# Mutational analysis of a minibinder against a thioredoxin-like fold protein

The target was a thioredoxin-like fold domain-containing protein from Bacillota: MMKKKILLLLSVLLLWGCQSTPIPTKTLKQKTTLSFFYVETCSQCKAFKKEAIPYLEKMYGDSLVIQLYDLDDEKTEPIYDKVIDSLQDFDQEFYKKGPFYAVEGYFATVGYTSGDEEELAKDIEKAVNHEELGYELEAYRFLYKES

The starting design was a minibinder of 64 residues: PLFPVGNEDDVPYVELILPYVRQLMAKYRGDRKIRRRIRRFFTDLLYERYGVSRLFLYDFFAAQ

The site on the target comprised helical residues, including E93, F94 and D116, the strand residues V110 and F142, and loops carrying D91, K97, T113 to G115 and Y135 to Y140. The starting binder had three helices and could not be placed on the target with confidence. Every structure and binding outcome was predicted from a modeled interface, not measured. Each trial mutated the best design so far, the incumbent, and was compared with it.

## Trial 1: Y20V

Y20V left predicted binding about the same. Neither the tyrosine nor the smaller valine in helix 1 gave a reliable placement on the target, and the starting design remained the incumbent.

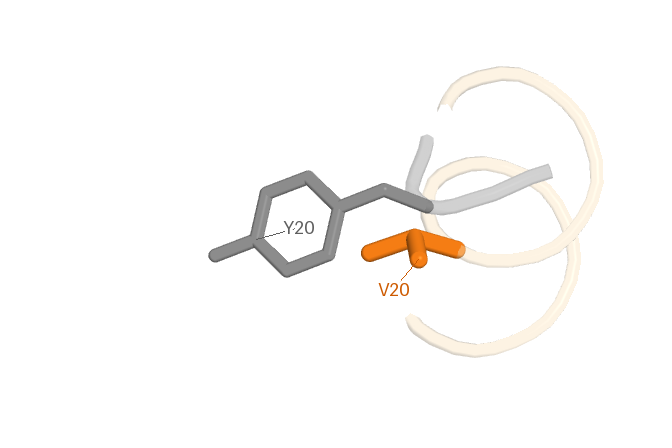
Y20V, with the old side chain gray and the new one orange; target residues, blue in close-ups, are too distant to be drawn here. Here and below, any dashes link polar atoms that lie close in one sampled model; the description keeps to bonds found in a majority of the models.

## Trial 2: R32K+T43E+L45I+A62Q

R32K+T43E+L45I+A62Q ranked about level with the incumbent. With three mutations in helix 2 and one in helix 3, the binder's position was still uncertain, so no contacts could be compared. None was kept.

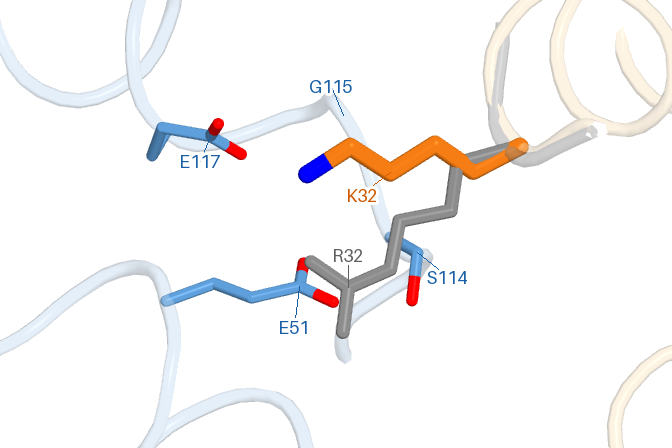
R32K near target E51, S114, G115 and E117, with the old binder laid onto the new pose.

## Trial 3: R40K

R40K was predicted to strengthen binding and was carried forward. The binder now had a defined position, with K40 in helix 2 lying against target Y135, E136 and E138 and forming a salt bridge with the last. A positive charge suited this acidic loop, but arginine is also positive, so the contacts did not explain lysine's advantage.

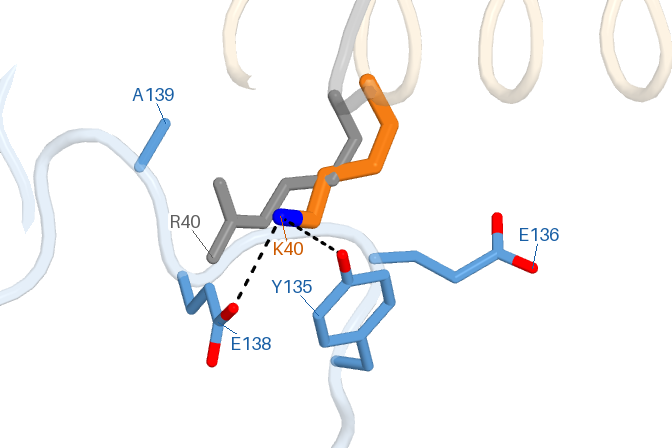
R40K beside target Y135, E136, E138 and A139.

## Trial 4: R32E+K40M+R54Y

R32E+K40M+R54Y ranked lower and was discarded. The complex could no longer be modeled reliably. In the incumbent, binder R32 and K40 had formed salt bridges with target E117 and E138, respectively, while binder R54 had rested on target F94 and hydrogen-bonded to target A139 and Y140. Removing three positive charges probably suited this acidic surface poorly, although no single mutation could be blamed.

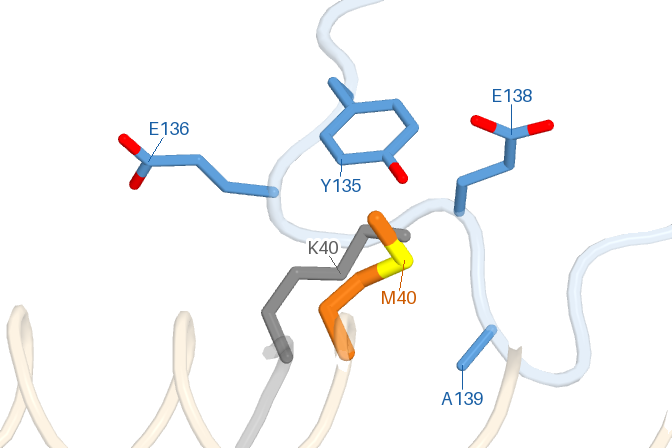
K40M beside target Y135, E136, E138 and A139.

## Trial 5: R32F

R32F was computed to be favorable and gave the new incumbent. The arginine in helix 2 had contacted target G115 and paired with target E117, whereas the phenylalanine lay against target S114 and G115. One turn along the helix, binder R36 gained a salt bridge with target D116, which may have helped offset the lost pair.

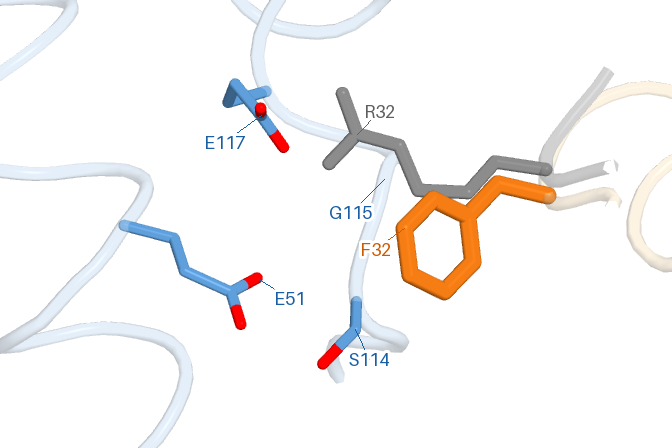
R32F with target E51, S114, G115 and E117.

## Trial 6: R39T

R39T was predicted to weaken binding greatly and was rejected. From helix 2, R39 had packed against and hydrogen-bonded to target T113 and formed a salt bridge with target D116. With threonine, no dependable placement remained, presumably because a short, neutral side chain could supply neither the reach nor the charge.

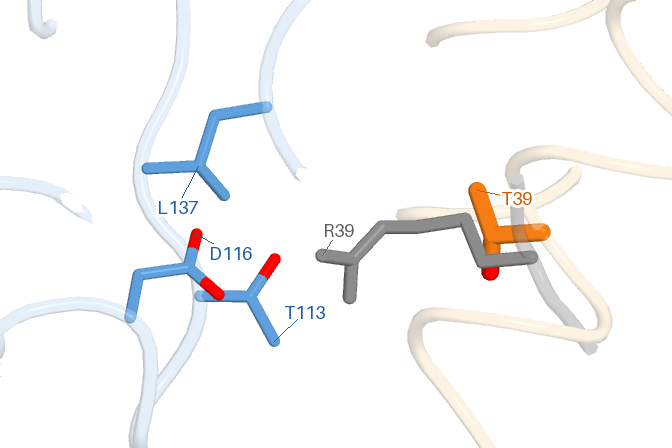
R39T with target T113, D116 and L137.

## Trial 7: F32R+K40R+A62Q

F32R+K40R+A62Q ranked lower, leaving the incumbent in place. Binder R32 still lay against target S114 and G115. R40 kept the salt bridge with target E138 and added a hydrogen bond to the backbone of target Y135, and binder Q62 hydrogen-bonded to target Q44, which alanine had only grazed. These apparent gains did not account for the decline.

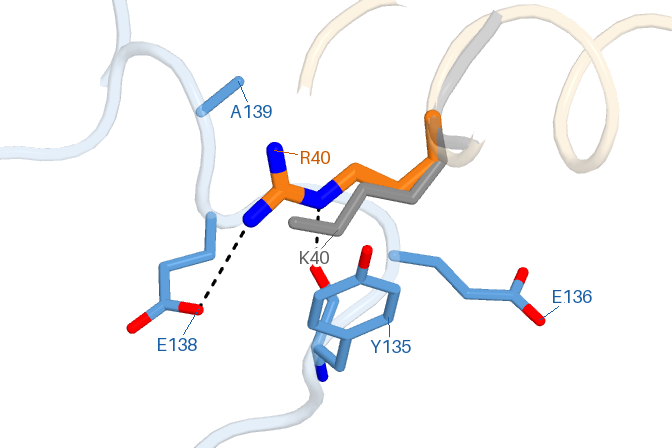
K40R near target Y135, E136, E138 and A139, with the old binder laid onto the new pose.

## Trial 8: K40R+Y58F

K40R+Y58F was computed to be roughly neutral and was not adopted. R40 again added a hydrogen bond to the backbone of target Y135. In helix 3, F58 lacked the tyrosine's hydrogen bond to target Q44 but preserved its packing against target F94, K97, V110, G111 and Y140. Either both changes mattered little or their effects canceled.

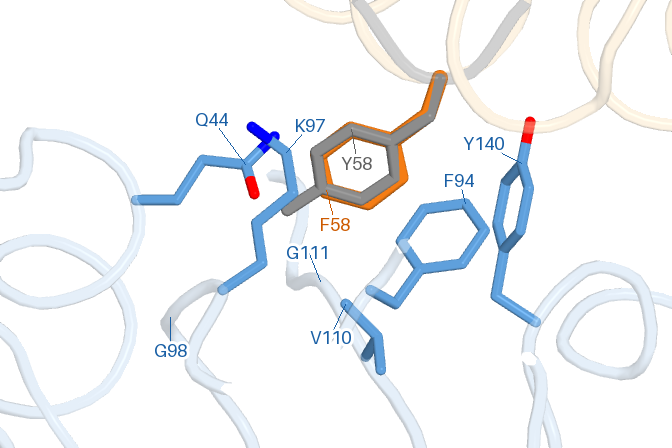
Y58F among target Q44, F94, K97, G98, V110, G111 and Y140.

## Trial 9: D44L

D44L made the design less likely to bind, by the model, and was not kept. Binder D44, in helix 2, had sat near the like-charged target E138, which leucine only brushed. Binder T43 and R54 gained packing with target Y140 and F142, respectively, and binder S53 gained a hydrogen bond to target E93, while R54 lost its backbone hydrogen bond to target Y140. With a likely repulsion relieved and contacts added, the decline had no clear explanation.

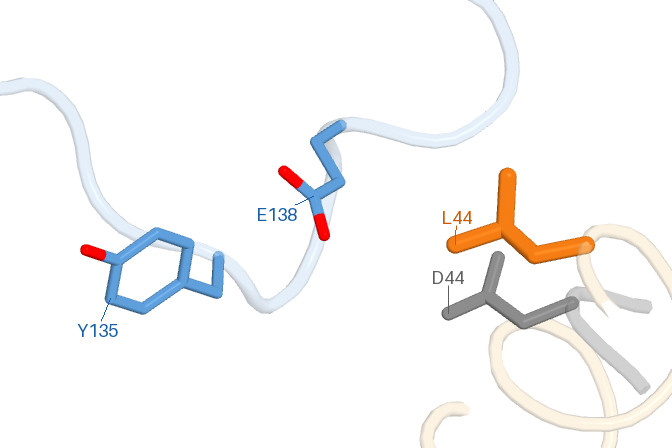
D44L beside target Y135 and E138.

## Trial 10: F32S+R39E+L57Q

F32S+R39E+L57Q ranked far lower and was dropped. The binder lost its defined position. R39E put a negative charge where arginine had paired with target D116, a plausible cause given the result of R39T. However, F32S also removed a ring from target S114 and G115, and L57Q altered a marginal contact with target Y140.

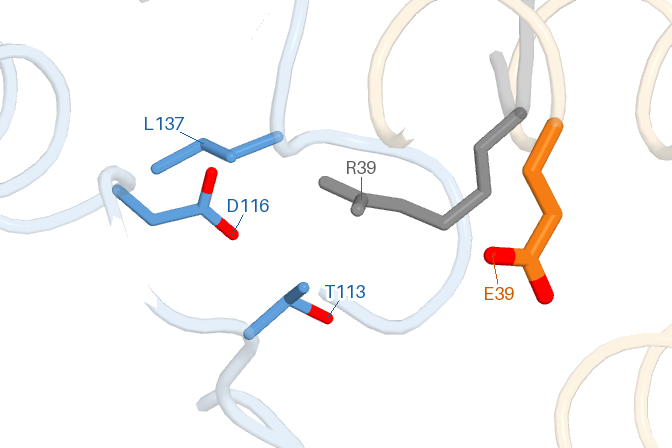
R39E near target T113, D116 and L137, with the variant laid onto the earlier design's pose.

## Trial 11: R36M+R37Y+R39M+K40S

R36M+R37Y+R39M+K40S was predicted to diminish binding, so the incumbent stood. The four basic residues of helix 2 had together formed salt bridges with target D116, E136 and E138. None of their replacements held a lasting contact, and the binder adopted a different pose, suggesting that this charged face helped set its orientation.

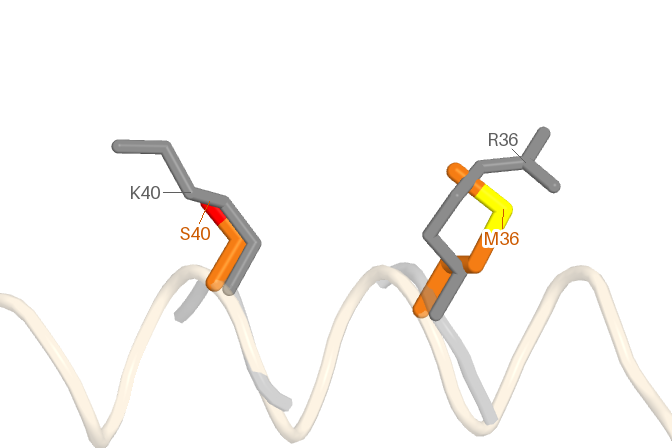
R36M and K40S, with the old binder laid onto the new pose and no target residue close enough to be drawn.

## Trial 12: R36L+K40L+T43V+L55Y

R36L+K40L+T43V+L55Y was computed to be highly unfavorable and was discarded. No reliable complex emerged. The leucines could not replace the salt bridges from R36 to target D116 and E136 or from K40 to target E138. Binder T43 had only skimmed the target, but L55 had rested on target F94 and K97, where a bulkier tyrosine may also have fitted poorly.

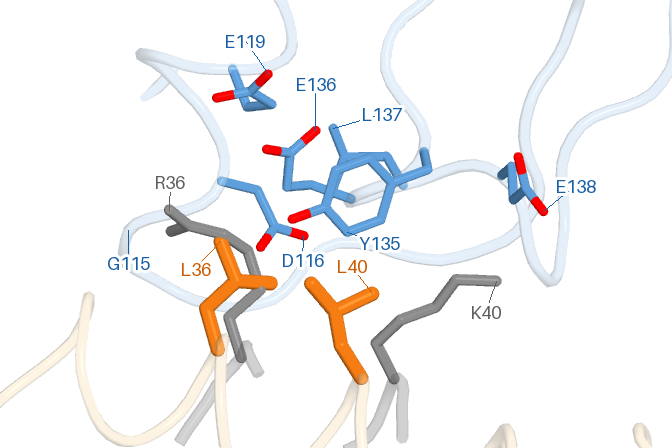
R36L and K40L with target G115, D116, E119 and Y135 to E138.

## Trial 13: Y20V+K40R+D44L+Y58F

Y20V+K40R+D44L+Y58F was predicted to boost binding, and all four mutations were carried forward. R40 hydrogen-bonded to the backbone of target Y135, L44 packed against target E138 and A139, and F58 kept the ring's packing without the bond to target Q44. Binder position 20 had no persistent contact before or after. Binder T43 settled against target A139 and Y140, and S53 bonded to target E93, although R54 again lost its backbone hydrogen bond to target Y140.

Earlier, Y20V and K40R+Y58F had been neutral and D44L unfavorable. The benefit therefore appeared to depend on the combination, perhaps because the leucine now sat more closely against the target loop.

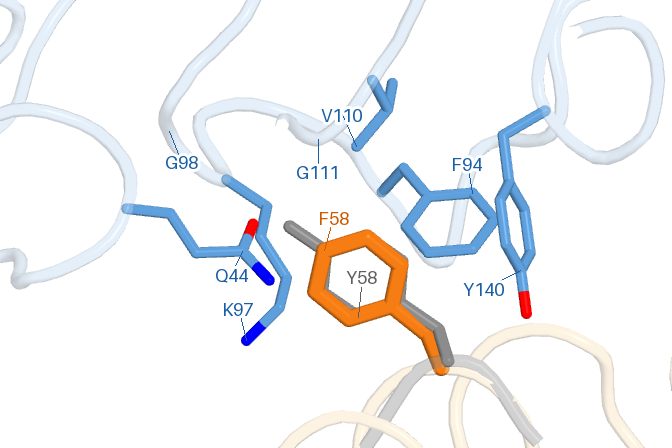
Y58F surrounded by target Q44, F94, K97, G98, V110, G111 and Y140.

## Trial 14: R39Y+T43I+L57K

With R39Y+T43I+L57K, the design was far less likely to bind, by the model, and was rejected. Its placement became uncertain, as in the earlier trials that put threonine or glutamate at binder position 39. Losing the salt bridge with target D116 probably contributed, although changes to binder T43 and L57, both near target Y140, could also have mattered.

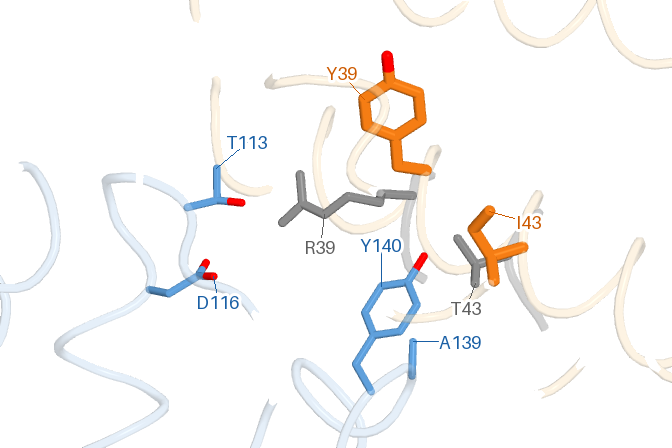
R39Y and T43I near target T113, D116, A139 and Y140, with the variant laid onto the earlier design's pose.

## Trial 15: T43I+S53H+R54W+F58Q

T43I+S53H+R54W+F58Q was predicted to weaken binding sharply and was not retained. The binder could not be positioned reliably, and all four original residues had made contacts. T43 had met target A139 and Y140, S53 had bonded to target E93, and R54 had paired with target D91 while lying against target F94, Y140 and F142. Replacing the extensively packed F58 ring with polar glutamine was plausibly costly, but its effect was not isolated.

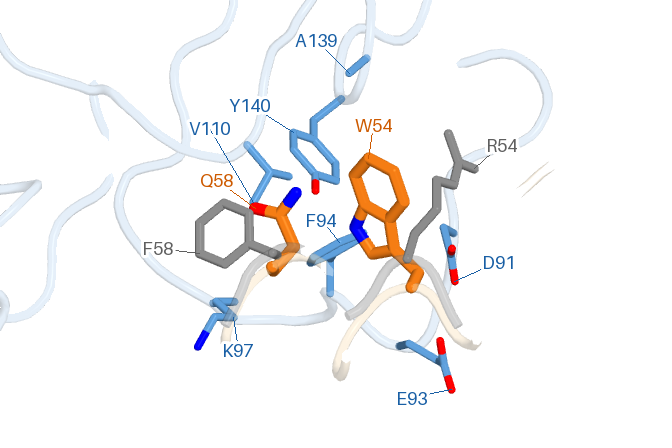
R54W and F58Q near target D91, E93, F94, K97, V110, A139 and Y140, with the variant laid onto the earlier design's pose.

## Trial 16: F3Y+P19A+F32R

F3Y+P19A+F32R ranked higher and became the incumbent. Binder position 3, in a loop, and position 19, in helix 1, made no lasting target contact, while R32 lay against target S114 where phenylalanine had met target G115. This small shift did not explain the gain. Replacing proline may have steadied helix 1, but P19A was not tested alone.

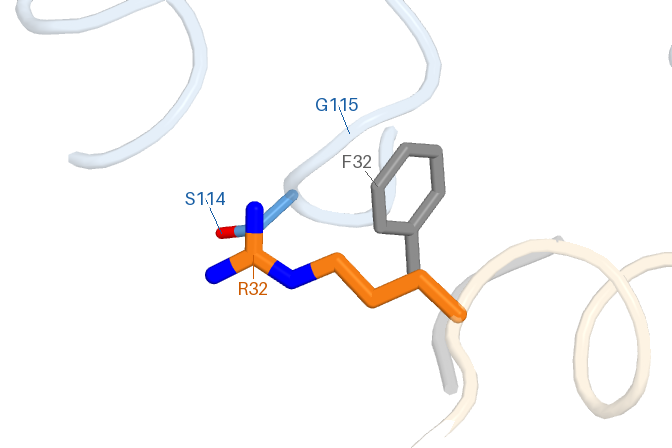
F32R beside target S114 and G115.

## Trial 17: L16A+V21A

L16A+V21A was computed to be favorable, and both mutations were kept. Neither helix 1 position engaged the target consistently before or after, so the contacts offered no explanation. Alanine favors helices, which made an indirect effect on the binder's fold possible.

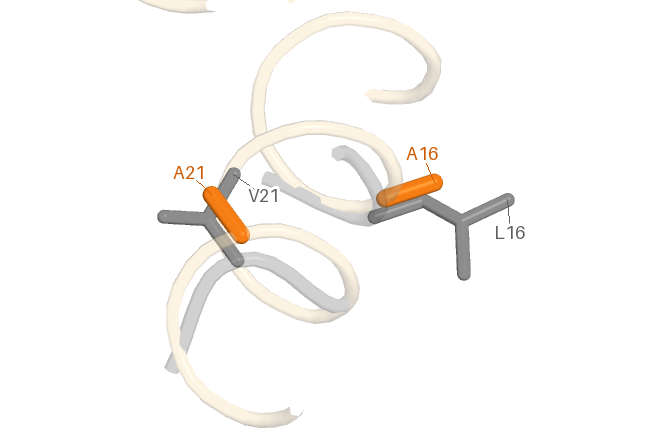
L16A and V21A, with no target residue close enough to be drawn.

## Trial 18: V11Y+L55G

V11Y+L55G was predicted to diminish binding and was discarded. Binder position 11 had no stable target contact in either form. L55 had packed against target E93, F94 and K97, whereas glycine only grazed the first two. Lost packing and a more flexible helix 3 were plausible causes, though an effect of V11Y could not be excluded.

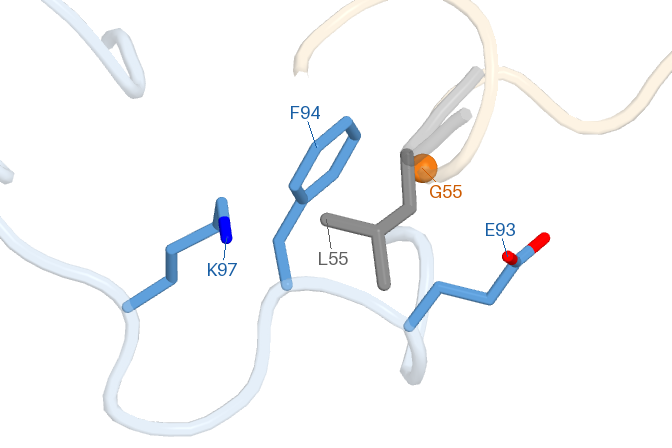
L55G with target E93, F94 and K97.

## The final design and the target's preferences

The best design overall came from trial 17: PLYPVGNEDDVPYVEAILAVARQLMAKYRGDRKIRRRIRRFFTLLLYERYGVSRLFLFDFFAAQ

It ranked far higher than the start and had a confidently predicted interface. Its net mutations were F3Y+L16A+P19A+Y20V+V21A+D44L+Y58F, binder positions 32 and 40 having returned to arginine.

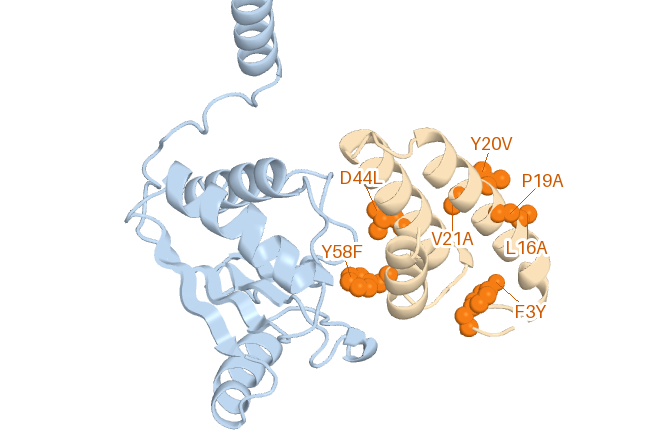
The final complex, with the target pale blue, the binder pale orange and side chains that differ from the start as orange spheres.

On helix 2, the predictions favored long, basic side chains at binder positions 36, 37, 39 and 40. In the final model, R36 paired with target D116 and E136, R37 with target E136, and R40 with target E138, a role lysine also filled. R39 hydrogen-bonded to target T113, and although its earlier salt bridge was absent here, every variant replacing it had ranked lower. Binder T43 and L44 covered target E138 to Y140, with leucine favored only in combination, while position 32 accommodated arginine or phenylalanine according to context.

In and beside helix 3, the predictions favored nonpolar packing bordered by polar pairs. An aromatic ring at binder position 58 lay among target F94, K97, V110, G111 and Y140, and leucine at binder position 55 added packing against the first two. Around them, binder S53 hydrogen-bonded to target E93, and binder R54 and D59 formed salt bridges with target D91 and K97, respectively, although D59 was never varied. Away from the interface, sets of mutations placing alanine in helix 1 ranked higher.

By these predictions, the clearest change to avoid was neutralizing or reversing the positive charges at binder positions 36 to 40. Aromatic residues at binder position 54, glycine or tyrosine at 55, glutamine at 58, and valine or isoleucine at 43 also appeared only in lower-ranked designs, though always alongside other mutations.